The target was Cmr5 from an archaeon of the TACK group, a small subunit of the type III-B CRISPR effector complex. The site was a mostly helical surface on which nonpolar side chains and small polar ones lay between charged residues. The binder was a helical miniprotein of 75 residues.

Target sequence: MNNEYVKFAADIGRKVVGCVASDEGKKSEKANAYEQDKKAGLVRRAVDFPSLMLTAGFSSAFMFYLSKVENYKKLKNVLKYIESDDKKSLEDMCDEVKKDEGVGYTGYISILIKALKKIGKPIPNLDSLSDDKLYTELLNITDNVDFRDERLLLPYLYELKKVLEALPL

Starting binder sequence: SELSEEEEKEYEELKEKFEELYKEFKEEMKKRELSDEDELALEFLDFAYVNIQKRKTSLRDLKFIYIGLKIFINQ

Predicted complex (target, then binder):
């Protein structure tokens, strides 16, 4: 039974749908028809990462995505949102869902951290660290994810990809 | 970079082989219309090239990257 993978993906999907339903409706009275362009920031990152991990290894794929993260305060806020639905962090999470080639990496890194915890990797509380300590801990993650861990991650990442691709964005 | 002497030699050999294939890959990409997947691969390999030069890539990942690129180019 793959219930835990579906539950993981559905929880993330709920957090993403909340961005579309609440914030855009309140800030903008007009929204473009989003269905014509299928790739959103976070959704595109979720589509690309599993194959990148399988072809280049988790460490290289993760570091590539991390290299696109320029704002570590935003990363800490999005980590809080993914873990606890902290509404103060909602705007930073919802920025990651925008249809923009420059966004989605922070959101996906944060989701990967949650998935790694689901497969049992010991990860400290990242959102209270200074930026240089946060970067150091993220490097430690890459050193401690092996071939077996990649195989354990895949069901979570594939279900997430399916859910995000299906969302009415 | 906690490699044994034998692993250091392997790293340097693979790095040189990767650099040759990377150069060939970049020339091939100039000749064709790039899909989204091609653009991702090009961007990732540019990033990988820098990290391989700076020794920020493990020997294991270098092997994966090289093999994947070799298969892509030579089919």
């Amino acid at each position: 039974m793959n219930n835990e993978y579906v539950k993981f993906a559905a929880d993330i999907g709920r957090k993403v749908v909340g961005c579309v339903a609440s914030d855009e409706g309140k800030k903008s009275e007009k929204a473009n028809a989003y269905e014509q362009d299928k790739k959103a920031g976070l959704v595109r990152r979720a589509v690309d990462f599993p194959s990148l991990m399988l072809t280049a290894g988790f460490s290289s794929a993760f570091m590539f995505y991390l290299s696109k993260v320029e704002n570590y305060k935003k990363l800490k806020n999005v980590l809080k949102y993914i873990e606890s639905d902290d509404k103060k962090s909602l705007e930073d999470m919802c920025d990651e869902v925008k249809k923009d080639e420059g966004v989605g990496y922070t959101g996906y890194i944060s989701i990967l951290i949650k998935a790694l915890k689901k497969i049992g990797k010991p990860i400290p509380n990242l959102d209270s660290l200074s930026d240089d300590k946060l970067y150091t801990e993220l490097l430690n993650i890459t050193d401690n994810v092996d071939f077996r861990d990649e195989r354990l991650l895949l069901p979570y990442l594939y279900e997430l990809k399916k859910v995000l691709e299906a969302l009415p964005l | 970079s906690e490699l044994s002497e034998e692993e250091e030699k392997e790293y340097e050999e693979l790095k040189e082989k990767f650099e040759e294939l990377y150069k060939e890959f970049k020339e091939e990409m100039k000749k064709r219309e790039l899909s989204d997947e091609d653009e991702l691969a090009l961007e990732f390999l540019d990033f990988a090239y820098v990290n391989i030069q700076k020794r920020k890539t493990s020997l294991r990942d270098l092997k994966f990257i090289y093999i994947g690129l070799k298969i892509f180019i030579n089919q």

On the target, L52, A56, M63 and F64 supplied much of the site's nonpolar surface, S59 and S60 followed a turn at G57, and R44, D48, K68 and E150 contributed charge. All substitutions below were made in the binder, and each variant was built from, and compared with, the best design so far. The structures and every effect on binding came from computation, not experiment.

In the first trial, F44L in the binder's second helix, the predicted affinity declined. Leucine kept the position hydrophobic but offered less surface than the aromatic ring. Neither the starting design nor this variant could be placed reliably on the target, so no contacts explained the difference, and the starting design was retained.

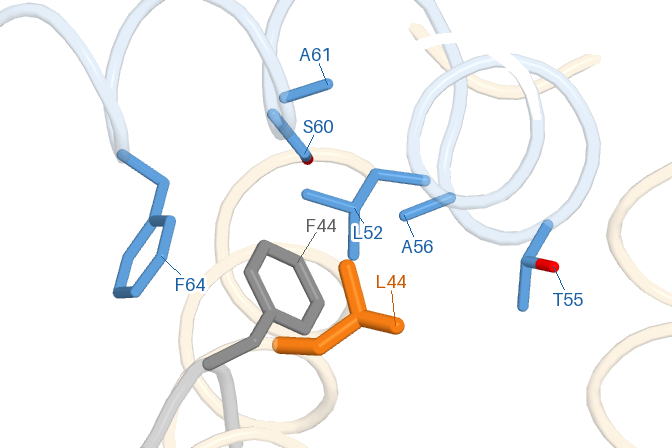
Binder substitution F44L, with the old side chain in gray, the new one in orange, and target residues including L52, A56, S60 and F64 in blue. Each close-up shows one of several predicted models, with close polar atoms joined by dashes; the discussion ignores those that don't recur across predictions.

After F64R, in the binder's third helix, modelled binding improved greatly. The complex now had a well-defined arrangement, in which the arginine lay against target A56, donated hydrogen bonds to the backbone of target M53 and L54, and formed a salt bridge with target E150. Carbonyl groups near the end of a helix often lack partners, and a long, positively charged side chain can satisfy them where phenylalanine cannot. These directional interactions probably helped fix the binder in place. F64R was carried forward.

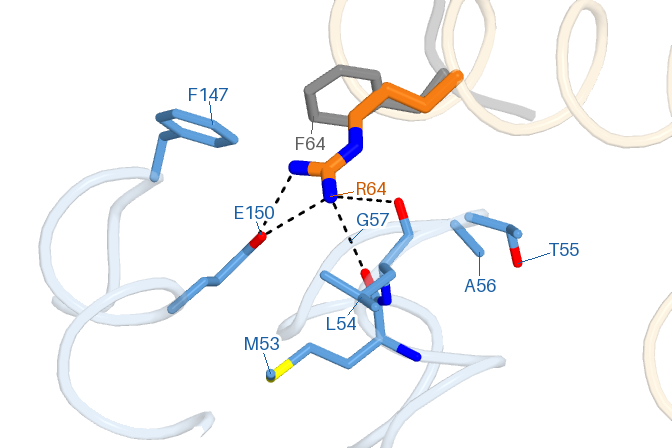
Binder substitution F64R beside target M53, L54, A56 and E150.

All told, the E39Q+F47M+R64Y variant was predicted to bind far more weakly. Beforehand, binder F47 had rested on target M63, F64 and S67, and binder R64 had held its polar network, whereas binder E39 had no persistent partner. The variant settled into no dependable orientation. Losing the ring at 47 or the charge at 64 was a plausible cause, but the three substitutions could not be separated, and none was kept.

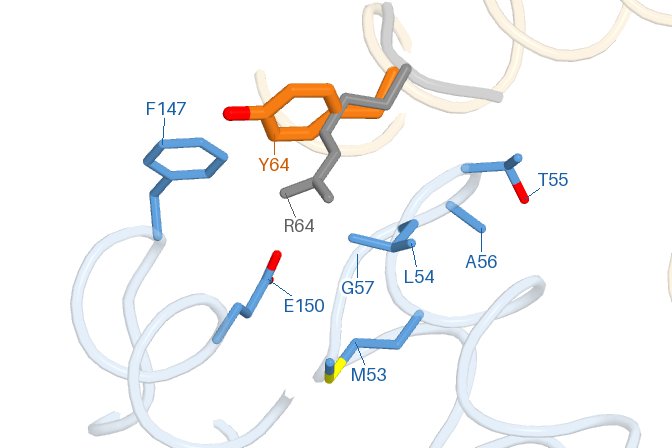
Binder substitution R64Y, with the variant laid onto the earlier design's pose, near target M53, L54, A56 and E150.

The next trial evaluated F44I, which hurt computed binding severely. In the best design so far, binder F44 nestled among target L52, A56, S60 and F64; with isoleucine, the binder's placement became uncertain. A shorter side chain that branches close to the backbone presumably could not fill the space occupied by a flat ring. Hydrophobicity alone appeared insufficient, and phenylalanine stayed.

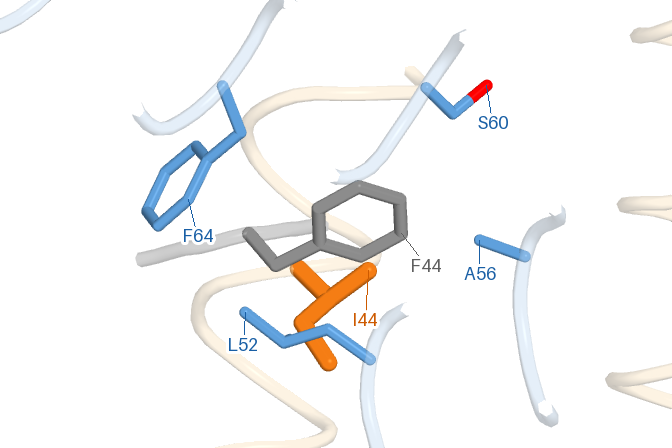
Binder substitution F44I among target L52, A56, S60 and F64.

For E39Y+E43S+F44I, the computed verdict was strongly detrimental. Besides altering the uninvolved binder E39, this set shortened binder E43, which had leaned on target F64, and again removed the ring at 44. No trustworthy complex emerged. Since F44I had been very damaging alone, it could account for the result, and little was learned about its companions except that they did not rescue it.

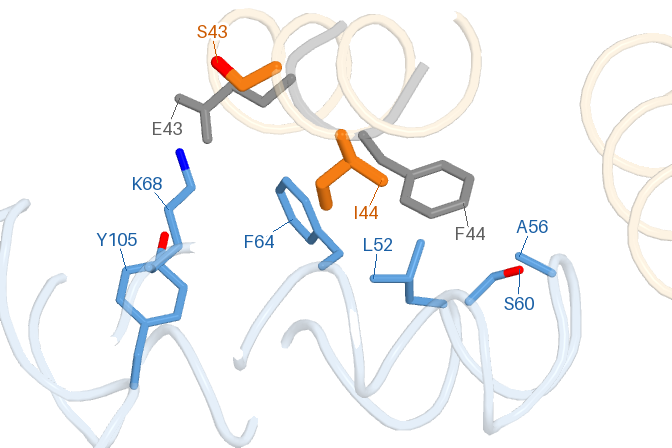
Binder substitutions F44I and E43S, with the variant laid onto the earlier design's pose, near target L52, F64 and K68.

For the D36Y+D61R+I65S variant, the predicted affinity fell sharply. Previously, binder D36 had touched target R44, binder D61 had hydrogen-bonded to target S60, and binder I65 had covered target A56. The replacements all found partners on the target: the tyrosine hydrogen-bonded to R44 and D48, the arginine reached L139, T142 and D143, and the serine bonded to S60 and the backbone of A56. Binder L40 and F44 also gained contacts, although binder R64 lost its bond to the target L54 backbone.

The contacts did not readily explain so large a decline. One possibility was that the new polar groups gave up more in leaving water than they recovered at the interface. The set was discarded.

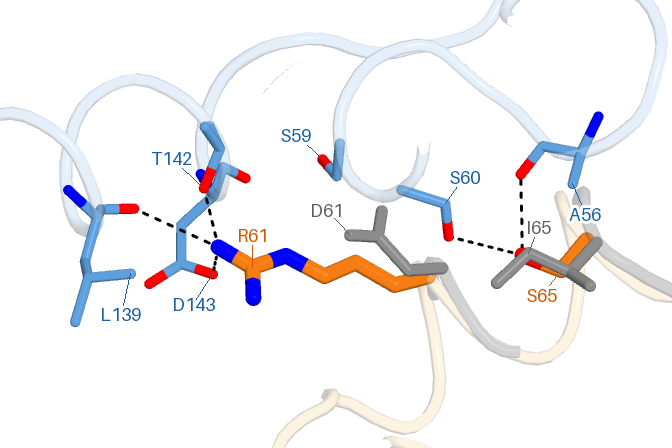
Binder substitutions D61R and I65S, with the old binder laid onto the new pose, near target A56, S60, T142 and D143.

After I65H, in the third helix, modelled binding was reduced. Histidine preserved the contact with target A56 and added a hydrogen bond to target S60, while binder F44 gained a contact with target A61. Binder D61, however, lost its own bond to S60. The variant seemed to have traded one hydrogen bond for another while placing a more polar group against alanine, and isoleucine was retained.

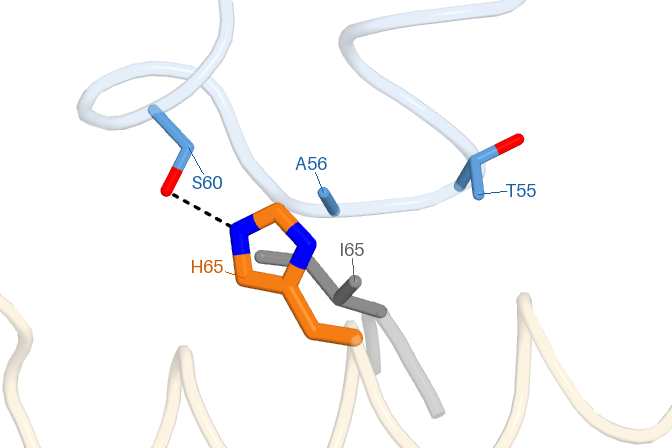
Binder substitution I65H beside target T55, A56 and S60.

On balance, the L40R variant was expected to bind more weakly. Binder L40, in the second helix, had lain against target D48. Arginine kept that contact and added a salt bridge, but it also came close to the positive charge of target R44. Repulsion, together with the cost of partly burying a charge, may have outweighed the attraction. Leucine remained.

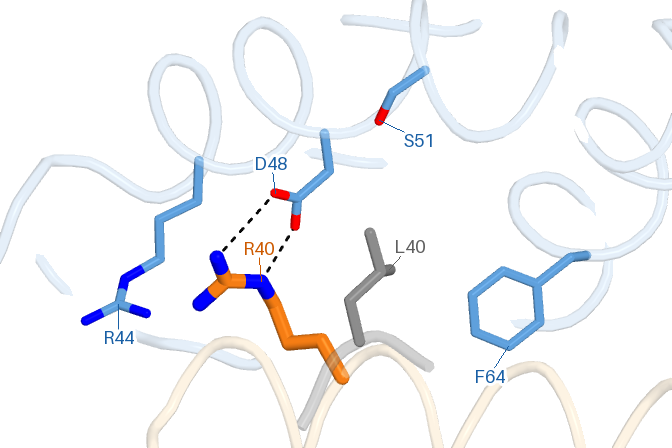
Binder substitution L40R near target R44, D48, S51 and F64.

Binding was next evaluated for E43R+F44Y+F47N, which was predicted to hurt it badly. All three original residues lay along one face of the binder's second helix and touched target F64, with the two rings also covering the surrounding surface. Once they were replaced, the binder had no clear position on the target. Making this face more polar probably spoiled its fit, although no single substitution could be blamed from this trial.

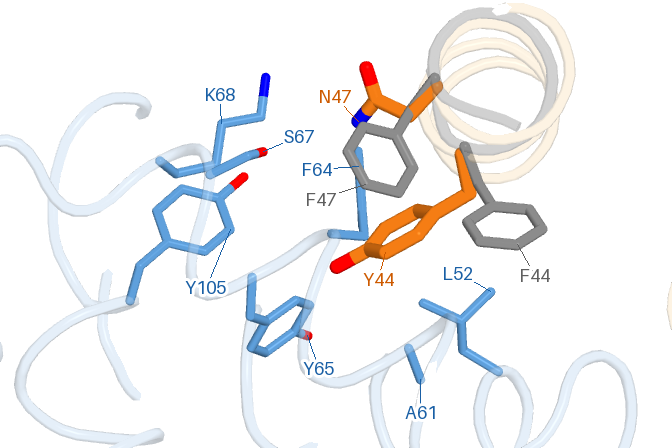
Binder substitutions F44Y and F47N, with the variant laid onto the earlier design's pose, near target L52, F64, S67 and K68.

Taken alone, F44Y was computed to be highly detrimental. Tyrosine met the same target residues as phenylalanine, L52, A56, S60 and F64, and also hydrogen-bonded to S60, while binder D61 lost its bond to that serine. Because the two side chains differ only by a hydroxyl, the result suggested a snug environment in which an extra polar group cost more than its hydrogen bond returned.

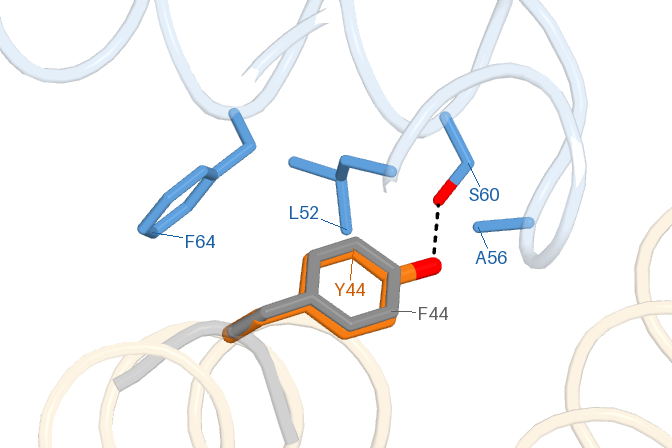
Binder substitution F44Y among target L52, A56, S60 and F64.

For the F44K variant, the predicted affinity dropped steeply. The ring's contacts with target L52, A56, S60 and F64 gave way to a complex with no reliable geometry. Lysine would bring a charge into largely nonpolar surroundings and lacks a broad, flat face. Together with leucine, isoleucine and tyrosine, it implied that this position needed both the shape and the nonpolar character of phenylalanine. The F64R variant remained the best design so far.

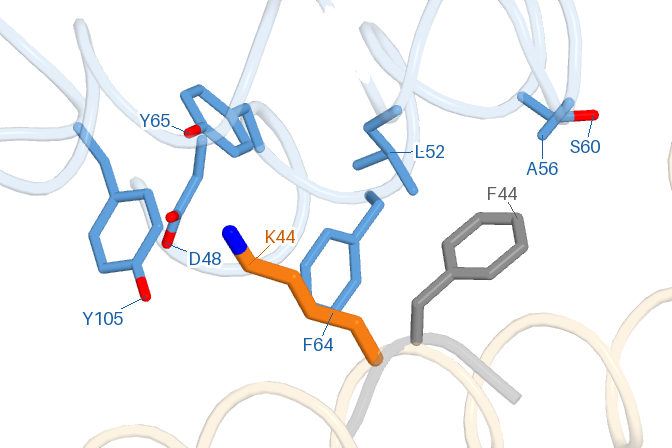
Binder substitution F44K, with the variant laid onto the earlier design's pose, near target D48, L52, A56, S60 and F64.

After L45Y, in the second helix, modelled binding improved. Leucine had made no lasting contact, and tyrosine only grazed target T55. Elsewhere, binder D61 moved its hydrogen bond from target S60 to S59, and binder I65 shifted from target A56 to S60. With so little direct contact, the benefit may have come from a small reseating of the binder, although the contacts did not settle the matter. L45Y was carried forward alongside F64R.

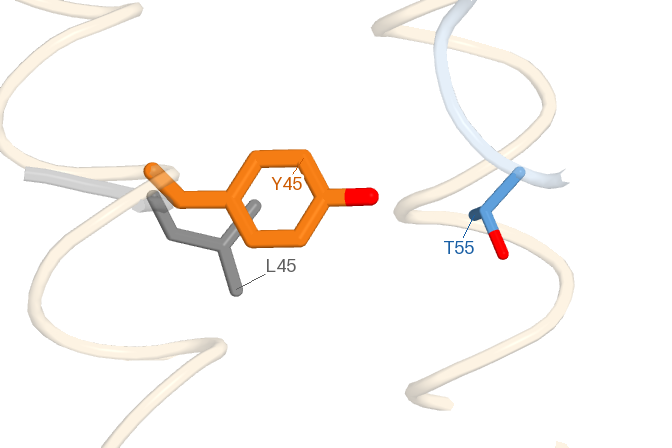
Binder substitution L45Y beside target T55.

Overall, the L40M+Y45R+R60Q variant was predicted to bind much more weakly. Methionine reached target F64 as well as D48, but the arginine at binder position 45 lost the light touch on target T55, and the glutamine lost the glancing contacts that binder R60 had made with target S59, T142, D143 and V145. Binder D61 and I65 returned to their earlier partners, and binder R64 gained a contact with target F147. Undoing the tyrosine's benefit or removing the charge at 60 might have contributed, but these modest changes did not clearly explain the size of the loss.

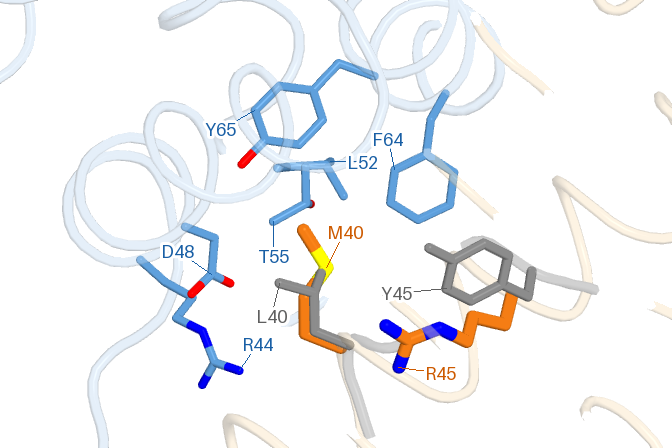
Binder substitutions L40M and Y45R near target D48, L52, T55 and F64.

Another trial evaluated R64D, which hurt computed binding. Aspartate still touched target A56, but the hydrogen bond to the target M53 backbone and the salt bridge to target E150 were gone. A short, negatively charged side chain can neither donate to a carbonyl nor pair with glutamate, which probably explained the decline. Arginine was kept.

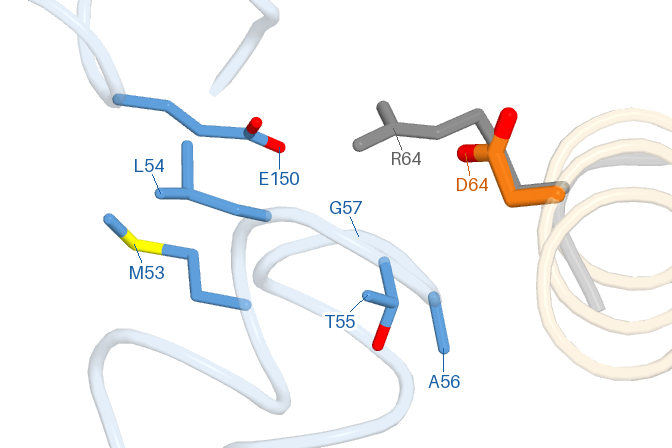
Binder substitution R64D beside target M53, L54, A56 and E150.

The computed verdict on D36G+D61S+I65T was markedly unfavorable. Glycine, like the aspartate before it, only skimmed target R44. The serine lost the hydrogen bond from binder position 61 to target S59, and the threonine merely brushed target A56 and S60, where isoleucine had sat firmly against S60. Smaller side chains probably loosened the interface, and glycine may also have destabilized the second helix, but their individual effects were unresolved.

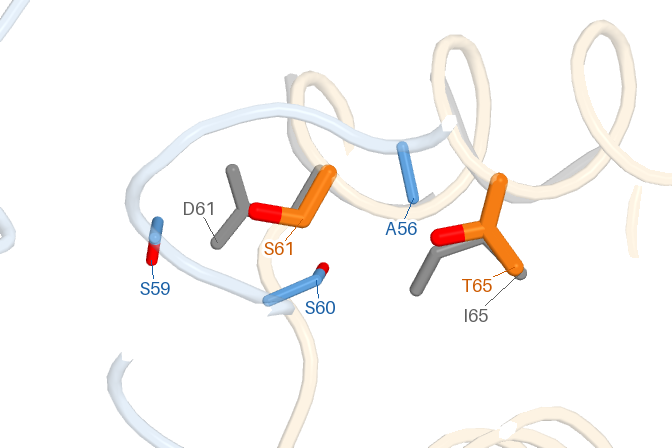
Binder substitutions D61S and I65T near target A56, S59 and S60.

For the R64H variant, the predicted affinity declined greatly. Histidine remained against target A56 but engaged neither the target M53 backbone nor E150. Binder R60 took over the salt bridge to E150 and binder D61 gained a bond to target S60, while binder I65 lost its contact with that serine. Being shorter than arginine and usually neutral, histidine seemed poorly suited to reaching the backbone carbonyls. The best design so far still carried L45Y+F64R.

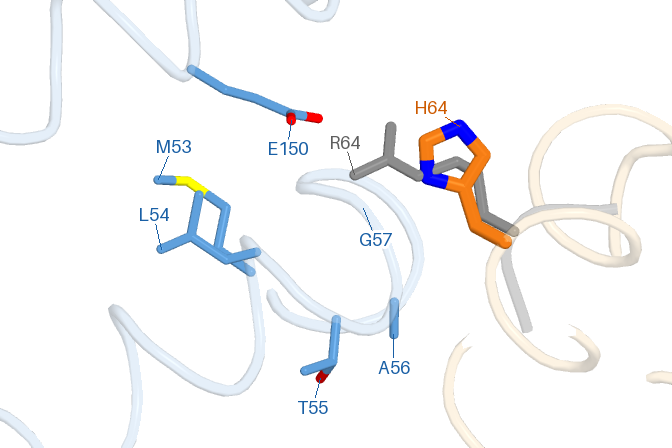
Binder substitution R64H beside target M53, L54, A56 and E150.

After D36Y+D61E+R64K, modelled binding improved. Where binder D36 had scarcely reached target R44, tyrosine lay against target K39, R44 and D48 and hydrogen-bonded to the latter two. Glutamate, one methylene longer than aspartate, extended the bond to target S59 into a network with the backbone of target F58, S59 and S60 and the S60 side chain. Exposed amide groups at the start of a helix suit a carboxylate, which may have offset its proximity to target E150.

Lysine bonded to the target L54 backbone and rested on target T55 and A56, while the salt bridge to E150 passed to binder R60, which also met target F147. Binder L40 gained a contact with target F64, and binder I65 lost its contact with target S60. No substitution could be credited alone, particularly since D36Y had also appeared in a much poorer variant. All three were kept.

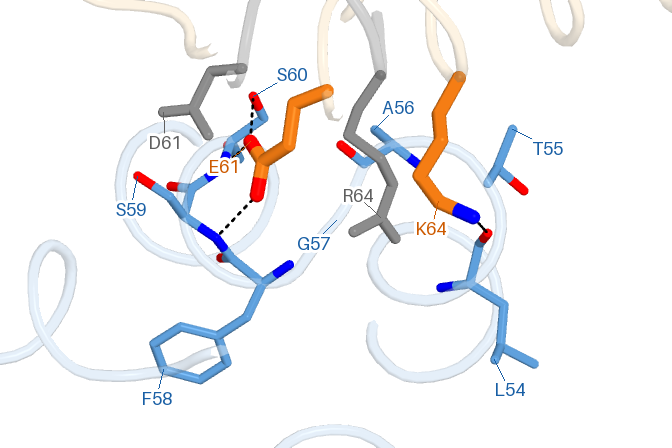
Binder substitutions R64K and D61E along the target segment from L54 to S60.

This variant was the best overall. It differed from the start by D36Y+L45Y+D61E+F64K, had a confidently modelled interface, and was predicted to bind far more strongly than the starting design.

Final binder sequence: SELSEEEEKEYEELKEKFEELYKEFKEEMKKRELSYEDELALEFYDFAYVNIQKRKTSLRELKKIYIGLKIFINQ

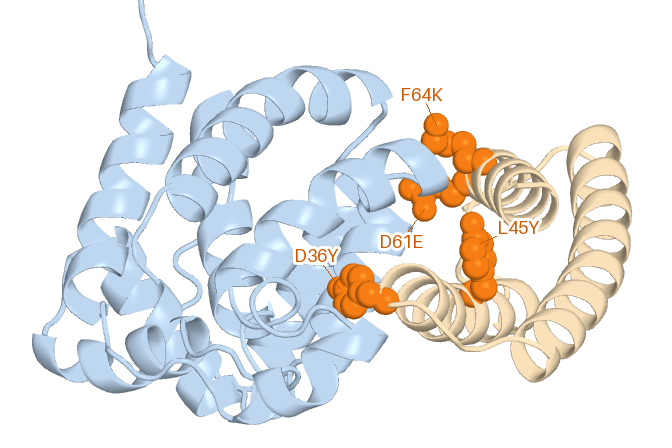
The whole final complex, with the target in pale blue, the binder in pale orange, and side chains that differ from the start as orange spheres.

The predictions favored a binder that joined nonpolar packing from its second helix to backbone recognition from its third. On the second helix, they favored phenylalanine at 44 against target L52, A56, S60 and F64, and leucine over arginine at 40. The best design also placed F47 on target M63, F64 and S67, E43 by target F64 and K68, and Y36 by target R44 and D48, although these positions were varied only in combinations. Tyrosine at binder position 45 helped despite little direct contact.

On the third helix, the predictions favored a long, positively charged donor at 64 for the backbone of target M53 or L54: arginine, or lysine in the company of binder E61 and Y36. The best design added a carboxylate at 61 for the target backbone from F58 to S60, arginine at 60 for target E150, and nonpolar isoleucine at 65 against target A56. The predictions disfavored aliphatic, hydroxylated or charged replacements at binder position 44, aromatic or acidic residues at 64, and polar residues at 65, even where a replacement brought a new hydrogen bond.